The surface this binder covers is mostly helical, with a few loops and the end of the target's chain alongside. It mixes nonpolar side chains with acidic and basic ones. The target is 4a-hydroxytetrahydrobiopterin dehydratase from Spirochaetota, and the binder is an antibody Fv. Every structure and outcome here comes from a computer model's view of the interface, and none is measured.

Here is the target: MKENNLSTKTCKPCEGTEKPLGKIEVTNFFNSLEGWVLTNEETLLYREYKMKNFMEAIDFINMIAKIAEEQGHHPDLHLINYKFLKIELSTHTIGGLSQNDFIMAAKINEIL

And here is the starting binder: VH: QVQLQQSGPDVVRPGVSVKISCKGSGYTFTDYLMHWVKQSHAKSLEWIGVIDTDDGKTKYNQKFKGKAAITVDKSSSTAYLELARLTSEDSAIYYCASRKLFSAMQYWGQGTSVTVSS VL: DIVLTQSPATLSVTPGDSVSLSCRASQTILFMVHWYQQKSHESPRLLIKYADIRESGIPSRFSGSGSGTDFTLSINSVETEDFGMYFCQQSYGKSWTFGAGTKLELK

The predicted pose of the binder on its target:
């Protein structure tokens, strides 16, 4: 199995003619990714965190925001019941997953 | 007022062990992670490891696995660093330092000098 | 392990000078770098976290910048109380590491 260093890669702007990653590519990237769930017929990645309290969740959101702004690729962030954070990644312009989604997921994993 | 108070200096023979204490006060001890850092004579800093004071889980610098053991006593708000099978290379100042999960090491103890002499 | 290279090793200045201290990582660490000051006979003191966030109570003359592999601590108008050692530290890797430090001293 070829090792992926996803967290060291840089997100690239998505051109309007790109297609979603194929099943083999998704499987390879996903297998190197800890803690995330693949759903919606391989069009969405998500991960859920139970934080200690509200401010810990906000601090985590702010660190995710720094990465997202630097990379130009932004997750959906759902903070519910003050300390439960769900992070969702997809690439709307192509209707599915791109390498950027996996790069962002890997970078988010390194924040902890 | 936050304070990390470390135990006093130790002078020990090679081959024995030493246990350093770090008592936290002025904050909620279990809300913070506790780190240990070594500062050798050349003033270089080395990270030893960290303990989550709430659940006791640890992570170590690979260099210190088998040398260092980090523990915590929640009831006394005290963390411990035990150093085993000491050699002259272990002579250093050892710091405890606490942080919140998404922060850097914001509070530091005064340091504990360990001298290993024959 | 991720190596942090600090330069210069020693920086001799007059109070009022503005200075920049460099920290270079052997691989990307995103923005996961922190800066500490250590004066003679004292414990380290956190100045800047996550490349550019000043810790509460730190004077505004201290600032941080950088991302990826190259990071800078800037001191605008050095004061006499600023002399001492400055260390960068990364929290990206499995093992956290420190730079060897920059000594800021009176010219």
């Amino acid at each position: 199995m070829k090792e992926n260093n996803l967290s060291t890669k840089t997100c690239k702007p998505c051109e309007g003619t790109e297609k979603p990653l194929g099943k083999i590519e998704v499987t390879n990237f996903f297998n190197s990714l800890e803690g995330w769930v693949l759903t919606n017929e391989e069009t969405l990645l998500y991960r859920e965190y139970k934080m200690k309290n509200f401010m810990e969740a906000i601090d985590f959101i702010n660190m995710i925001a720094k990465i997202a702004e630097e990379q130009g690729h932004h997750p959906d962030l759902h903070l519910i019941n003050y300390k439960f954070l769900k992070i969702e990644l997809s690439t709307h312009t192509i209707g599915g997953l791109s390498q950027n989604d996996f790069i962002m997921a890997a970078k988010i994993n390194e924040i902890l | 007022q936050v304070q990390l108070q470390q135990s006093g200096p130790d002078v020990v023979r090679p081959g024995v062990s030493v246990k350093i204490s770090c008592k936290g006060s002025g904050y909620t001890f279990t809300d913070y992670l506790m780190h240990w850092v070594k500062q050798s004579h050349a003033k270089s800093l080395e990270w030893i490891g960290v303990i989550d004071t709430d659940d006791g889980k640890t992570k170590y610098n690979q260099k210190f696995k088998g040398k260092a053991a980090i523990t915590v006593d929640k009831s006394s708000s005290t963390a411990y660093l035990e150093l085993a099978r000491l050699t002259s290379e272990d002579s250093a100042i050892y710091y405890c330092a606490s942080r919140k999960l998404f922060s850097a090491m914001q509070y530091w103890g005064q340091g504990t000098s360990v001298t290993v002499s024959s | 392990d991720i190596v942090l290279t600090q330069s210069p090793a020693t920086l001799s200045v007059t109070p009022g000078d503005s200075v920049s201290l460099s920290c270079r990582a052997s691989q990307t660490i995103l923005f996961m770098v922190h800066w500490y000051q250590q004066k003679s006979h004292e414990s380290p003191r956190l100045l800047i976290k996550y490349a550019d966030i000043r810790e509460s109570g730190i004077p505004s003359r201290f600032s941080g910048s950088g991302s990826g592999t190259d990071f800078t601590l800037s001191i605008n108008s050095v004061e006499t109380e600023d002399f001492g050692m400055y260390f960068c530290q990364q929290s990206y890797g499995k093992s956290w590491t420190f730079g060897a430090g920059t000594k800021l001293e009176l010219k």

Residues are numbered sequentially along each chain, not by an antibody scheme. We compare each variant with the running best, beginning with the starting binder.

## Variant 1: heavy-chain L101F, light-chain L30F

Heavy-chain Leu101, in CDR-H3, rests against the target's Glu56, and light-chain Leu30, in CDR-L1, against its Lys107. If both become phenylalanine, predicted binding weakens sharply. The model cannot place this binder reliably, so we have no new contacts to read. A rigid ring may be too bulky at one site or both, and we keep the starting binder.

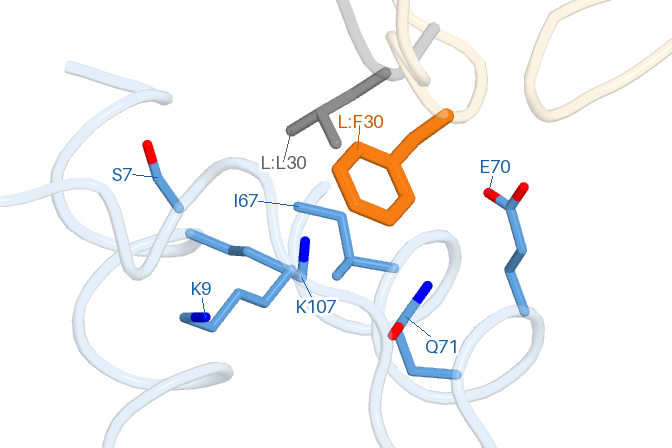
Light-chain L30F near the target's Ile67 and Lys107, with the old side chain gray, the new one orange and target residues blue. Throughout, dashed lines are the polar contacts of just the one model drawn; some don't hold up in repeat predictions, and the text doesn't count them.

## Variant 2: heavy-chain F102L, light-chain F31Y

Heavy-chain Phe102 touches a broad patch of the target: Met51, Glu56, Asp59, Phe60, Met63, Ile111 and Leu112. Light-chain Phe31 lies against the target's Lys66 and Ile67. We look at F102L with F31Y, and the predicted call is much reduced binding. No dependable structure emerges, and this pair alone cannot tell us whether losing a ring or adding a hydroxyl is responsible. Neither change is kept.

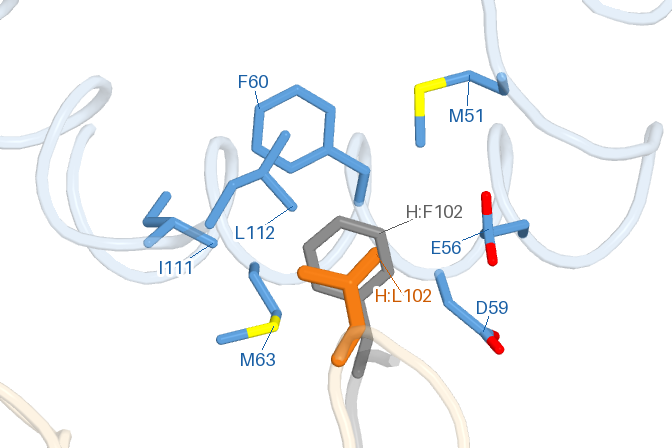
Heavy-chain F102L among the target's Met51, Phe60, Met63 and Leu112.

## Variant 3: light-chain F31I

Now isoleucine replaces the light-chain Phe31 ring beside the target's Lys66 and Ile67. Taken on its own, F31I appears to disfavor binding in the model, so we drop it. The binder's placement is again uncertain. Since isoleucine is also nonpolar, the trouble may be its shape, which branches close to the backbone.

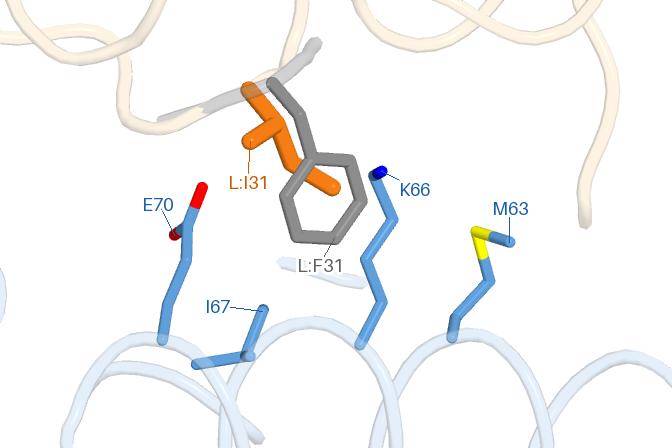
Light-chain F31I beside the target's Lys66 and Ile67.

## Variant 4: heavy-chain L101K

We return to heavy-chain Leu101, against the target's Glu56, and make it lysine. Provided L101K is present, the binder's hold is expected to tighten, and this becomes the running best. The lysine only grazes the target's Glu56 and Leu112. Its positive charge may suit this acidic neighborhood, although no salt bridge appears.

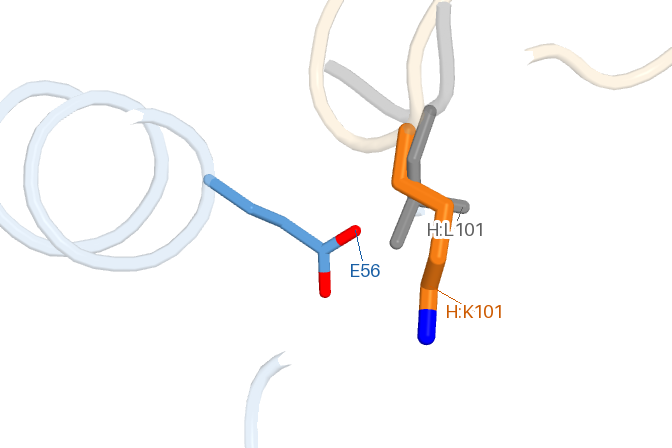
Heavy-chain L101K next to the target's Glu56.

## Variant 5: heavy-chain R99G

Heavy-chain Arg99 just brushes the target's Leu112, and glycine removes its side chain. Predicted affinity for the R99G variant stays about the same, so arginine remains. Glycine makes no lasting contact. Elsewhere, heavy-chain Asp52 gains a salt bridge to the target's Lys52 and light-chain Met32 meets its Met63, while light-chain Tyr92 loses a hydrogen bond to its Ser7. These shifts may cancel.

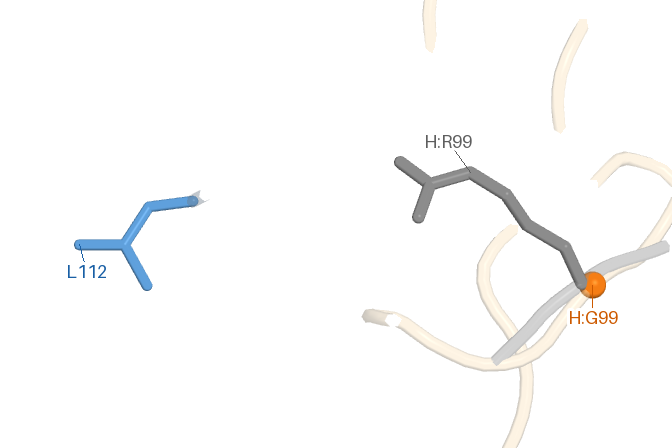
Heavy-chain R99G near the target's Leu112.

## Variant 6: light-chain F31Y

Here the only change is a hydroxyl on light-chain Phe31, the ring against the target's Lys66 and Ile67. If F31Y is introduced, modelled binding weakens greatly, and we discard it. There is no trustworthy structure, but the site may lack room or a partner for the hydroxyl. This change could account for variant 2, leaving the effect of heavy-chain F102L unknown.

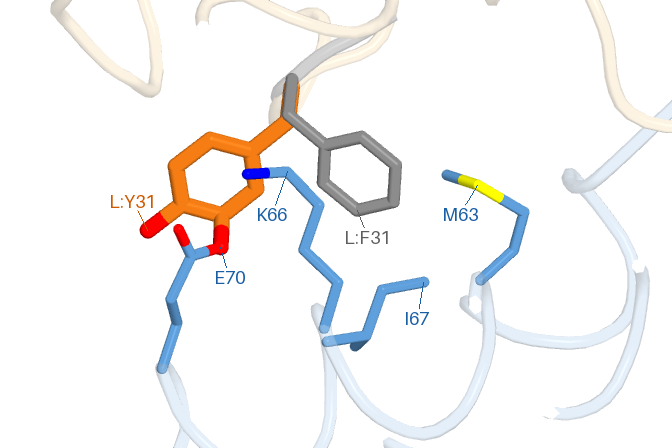
Light-chain F31Y beside the target's Lys66, Ile67 and Glu70.

## Variant 7: light-chain F31L

Next we look at leucine in place of that same ring on the target's Lys66 and Ile67. The predicted call is essentially unchanged binding, and phenylalanine stays. Leucine preserves both contacts, which suggests that this site needs a suitably shaped nonpolar group, aromatic or not.

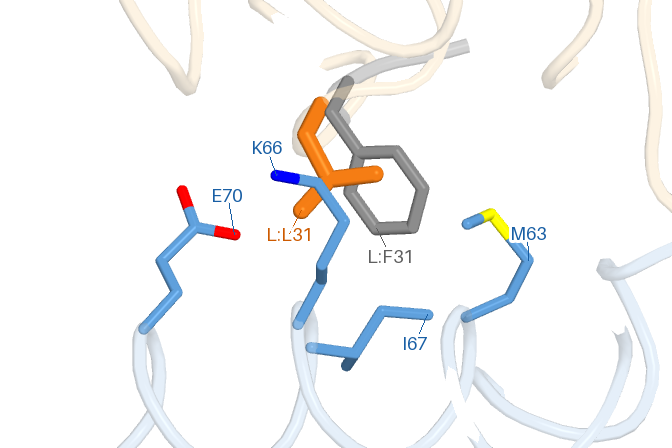
Light-chain F31L beside the target's Lys66 and Ile67.

## Variant 8: heavy-chain D31I

Heavy-chain Asp31, in CDR-H1, makes glancing contact with the target's Lys52 and Asn53. By itself, D31I appears roughly neutral for predicted binding and is not kept. Isoleucine touches the same residues just as lightly, while heavy-chain Asp52 gains a salt bridge to the target's Lys52. The changed position may be too peripheral to matter much.

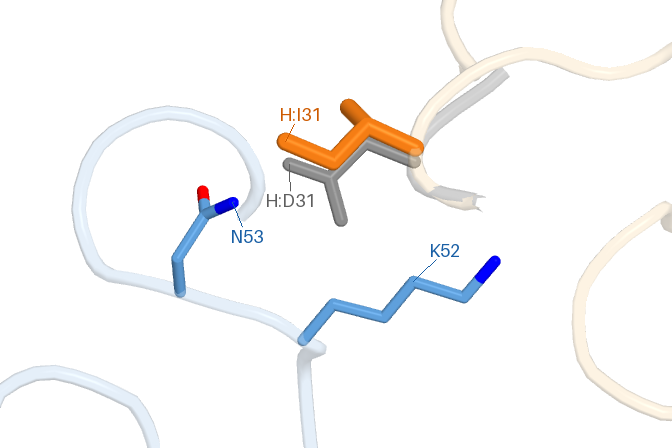
Heavy-chain D31I near the target's Lys52 and Asn53.

## Variant 9: heavy-chain F102Y, light-chain T28V

Heavy-chain Phe102 now sits among the target's Met51, Glu56, Asp59, Phe60, Ile111 and Leu112, and light-chain Thr28 touches its Thr8. With F102Y and T28V present, the modelled hold tightens, and both join the running best.

Each new residue keeps the same partners, so the contacts do not explain the gain. Tyrosine may suit a partly polar patch, or valine may fit better, but we cannot separate the two.

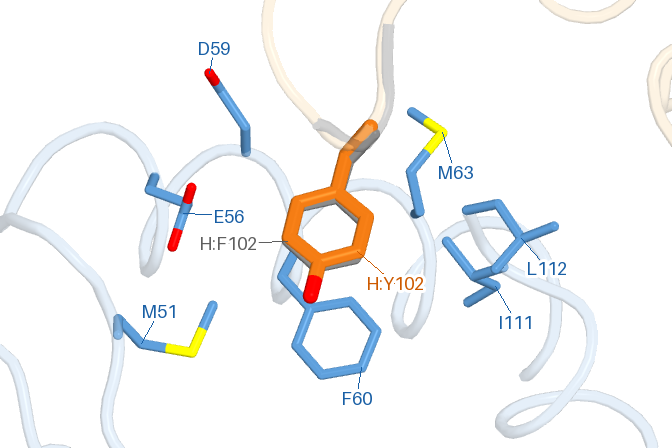
Heavy-chain F102Y among the target's Glu56, Asp59, Phe60 and Leu112.

## Variant 10: heavy-chain Y102K

Lysine now replaces heavy-chain Tyr102 in that patch, which includes the target's acidic Glu56 and Asp59. Predicted affinity for Y102K goes far down, and tyrosine stays. The model finds no convincing arrangement. A slender, charged side chain probably cannot replace a ring against the target's Met51, Phe60 and Ile111.

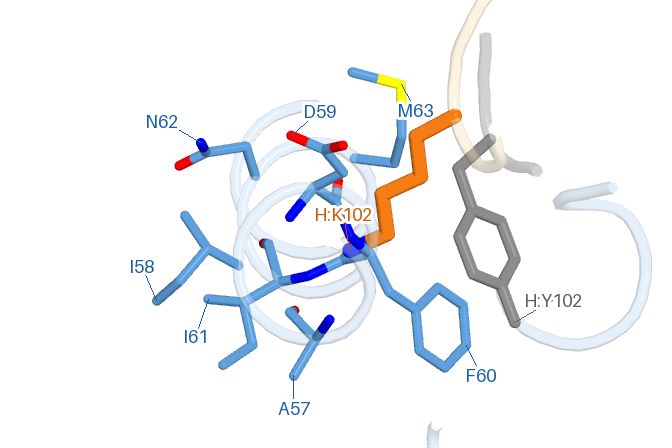
Heavy-chain Y102K, with the variant laid onto the earlier design's pose, near the target's Asp59, Phe60 and Met63.

## Variant 11: light-chain L30M

Light-chain Leu30 leans on the target's Lys107. If L30M is introduced, binding is predicted to improve, and we carry it forward. Methionine reaches the target's Ile67 and Glu110 as well as Lys107. Light-chain Met32 also picks up the target's Glu110, while heavy-chain Lys101 eases away from its Glu56. The longer, flexible side chain plausibly follows this surface better than leucine.

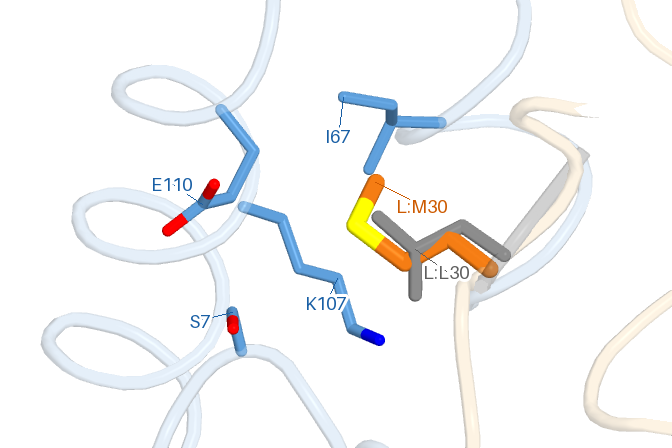
Light-chain L30M among the target's Ile67, Lys107 and Glu110.

## Variant 12: heavy-chain S103R, light-chain M32L and Y50F

Heavy-chain Ser103 skims the target's Leu112, light-chain Met32 contacts its Glu110 and Ile111, and light-chain Tyr50, in CDR-L2, covers its Met63. We look at S103R, M32L and Y50F together, and the predicted call is enhanced binding. All three enter the running best.

Heavy-chain Arg103 forms a salt bridge with the target's Asp59. Light-chain Leu32 retains the target's Glu110, and light-chain Phe50 its Met63. The target's Ile111 now meets light-chain Phe31, and its Glu56 meets heavy-chain Lys101 again. The new charge pair is an appealing explanation, but no change is tested alone.

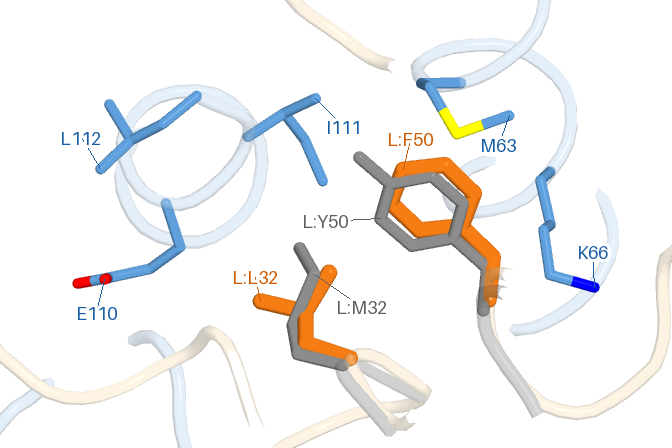
Light-chain Y50F and M32L near the target's Met63, Glu110 and Ile111.

## Variant 13: light-chain Y92R

Light-chain Tyr92, in CDR-L3, hydrogen-bonds to the target's Ser7 and lies against its Glu110. Taken alone, Y92R appears strongly unfavorable for computed binding, so we leave it behind. Arginine keeps both interactions and even adds a salt bridge to that glutamate, while light-chain Met30 loses the target's Ile67. These contacts hardly explain so large a drop; perhaps the ring's shape matters.

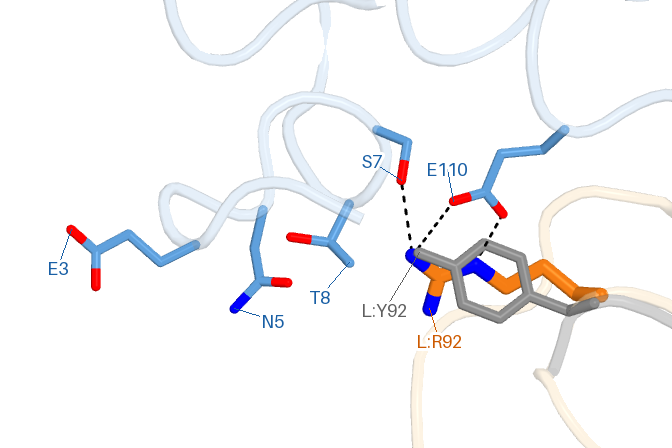
Light-chain Y92R near the target's Ser7 and Glu110.

## Variant 14: heavy-chain Y102H

Besides covering its patch, heavy-chain Tyr102 now shares a backbone-to-backbone hydrogen bond with the target's Leu112. With Y102H in place, the predicted hold loosens greatly, and we keep tyrosine. Histidine still touches the target's Asp59, Phe60 and Leu112, but loses Met51, Glu56, Ile111 and the hydrogen bond. The smaller, more polar ring seems to fill the site poorly.

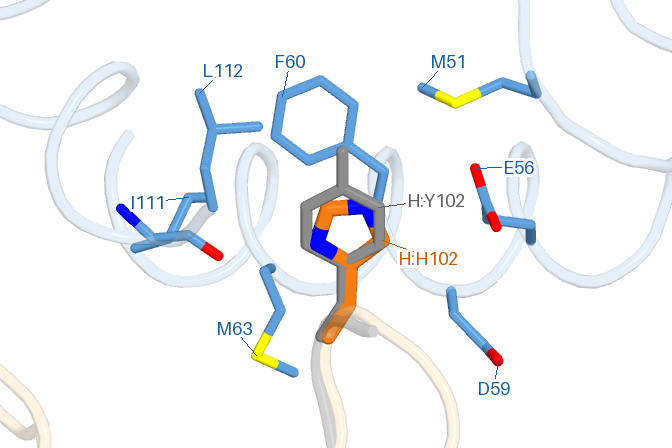
Heavy-chain Y102H among the target's Met51, Asp59, Phe60 and Leu112.

## Variant 15: heavy-chain T30P, light-chain F31Q and D52E

The backbone of heavy-chain Thr30 hydrogen-bonds to the target's Lys52. Light-chain Phe31 touches the target's Lys66, Ile67 and Ile111, and light-chain Asp52 forms a salt bridge with that Lys66. Predicted affinity with T30P, F31Q and D52E falls steeply, and none is kept.

The binder shifts. Proline only grazes the target's Lys52, and neither new light-chain residue holds a contact. Heavy-chain Asp31, Arg99 and Tyr102 gain interactions, but heavy-chain Lys101 and light-chain Val28 and Met30 lose the target's Glu56, Thr8 and Lys107, respectively. Disruption around the target's Lys66 may contribute, though we cannot single out one change.

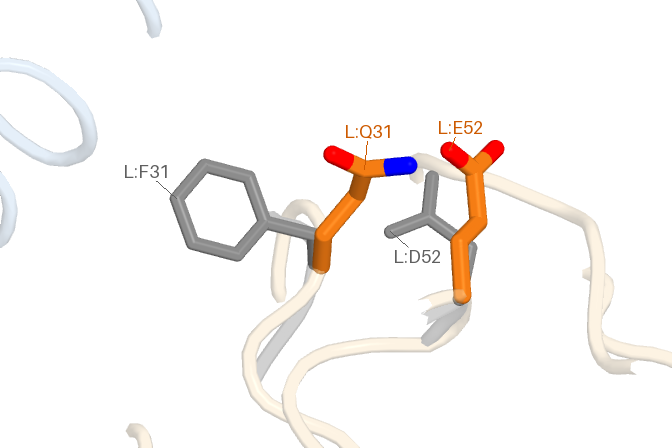
Light-chain F31Q and D52E, with the old binder laid onto the new pose and no target residue close enough to draw.

## Variant 16: light-chain F50K

Light-chain Phe50 rests on the target's Met63. We look at F50K, and the predicted call is much weaker binding, so phenylalanine remains. Lysine still reaches that methionine, but its charge probably suits a nonpolar partner poorly.

Other contacts move too. Heavy-chain Tyr102 loses its backbone hydrogen bond, light-chain Met30 loses the target's Glu110, and light-chain Phe31 trades the target's Ile111 for Met63. Light-chain Tyr92 gains a hydrogen bond to the backbone of the target's Ser7.

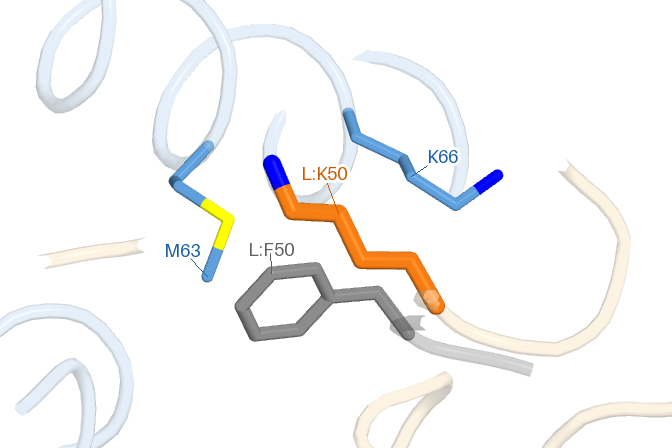
Light-chain F50K beside the target's Met63 and Lys66.

## Variant 17: heavy-chain K101R and Y102W

Heavy-chain Lys101 lies against the target's Glu56, while heavy-chain Tyr102 spans the patch around its Phe60. Taken together, K101R and Y102W appear to disfavor binding strongly in the model, and we adopt neither. Arginine keeps the glutamate contact. Tryptophan keeps most of the patch but loses the target's Met51, and both it and heavy-chain Arg99 lack the earlier hydrogen bonds to the target's Leu112 backbone. The larger ring may displace the loop, although K101R could also contribute.

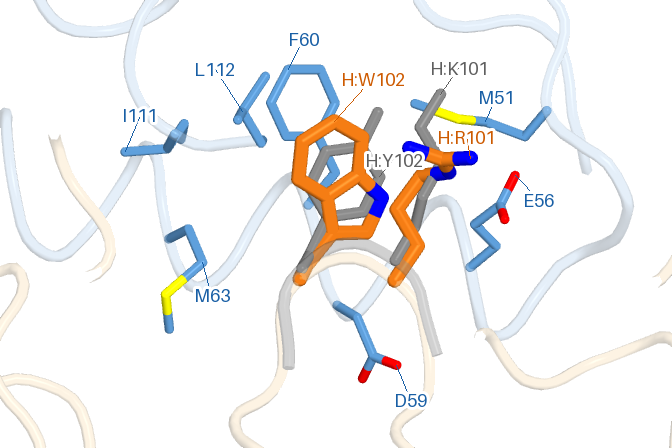
Heavy-chain Y102W and K101R near the target's Met51, Glu56, Phe60 and Leu112.

## What this target wants

The overall best is variant 12: VH: QVQLQQSGPDVVRPGVSVKISCKGSGYTFTDYLMHWVKQSHAKSLEWIGVIDTDDGKTKYNQKFKGKAAITVDKSSSTAYLELARLTSEDSAIYYCASRKKYRAMQYWGQGTSVTVSS VL: DIVLTQSPATLSVTPGDSVSLSCRASQVIMFLVHWYQQKSHESPRLLIKFADIRESGIPSRFSGSGSGTDFTLSINSVETEDFGMYFCQQSYGKSWTFGAGTKLELK

It carries heavy-chain L101K, F102Y and S103R, and light-chain T28V, L30M, M32L and Y50F. Its predicted binding is far better than the starting binder's, and the model is confident in its interface.

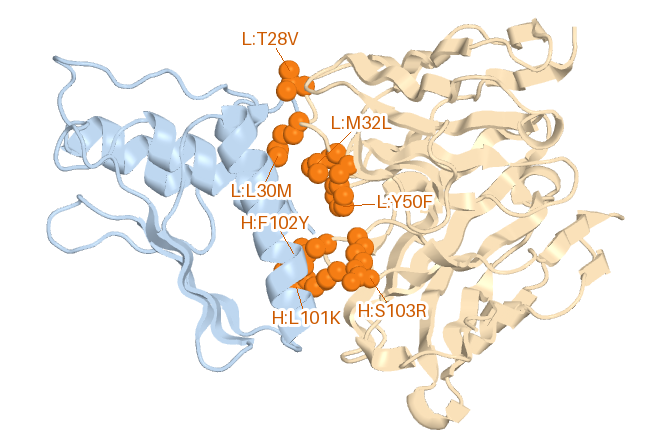
The whole final complex, with the target pale blue, the binder pale orange and side chains that differ from the start as orange spheres.

In CDR-H3, the predictions favor tyrosine at heavy-chain 102, covering the target's Met51, Phe60, Ile111 and Leu112, with phenylalanine also workable. Beside it they favor lysine at heavy-chain 101, near the target's Glu56. Arginine at heavy-chain 103 pairs with the target's Asp59, though its individual benefit is untested.

On the light-chain side, they favor flexible methionine at 30, phenylalanine or leucine at 31 against the target's Lys66 and Ile67, an uncharged ring at 50 over its Met63, and tyrosine at 92 by its Ser7 and Glu110. Polar contacts complete the modelled interface: light-chain Asp52 with the target's Lys66, light-chain Ser67 with its Glu70, and heavy-chain Thr30 and Asp54 with its Lys52.

The predictions argue against lysine or histidine at heavy-chain 102 and, less certainly, tryptophan. They also disfavor tyrosine or isoleucine at light-chain 31, lysine at light-chain 50 and arginine at light-chain 92. On this surface, they favor adding positive charge near the target's acidic residues only where it does not replace a well-seated ring.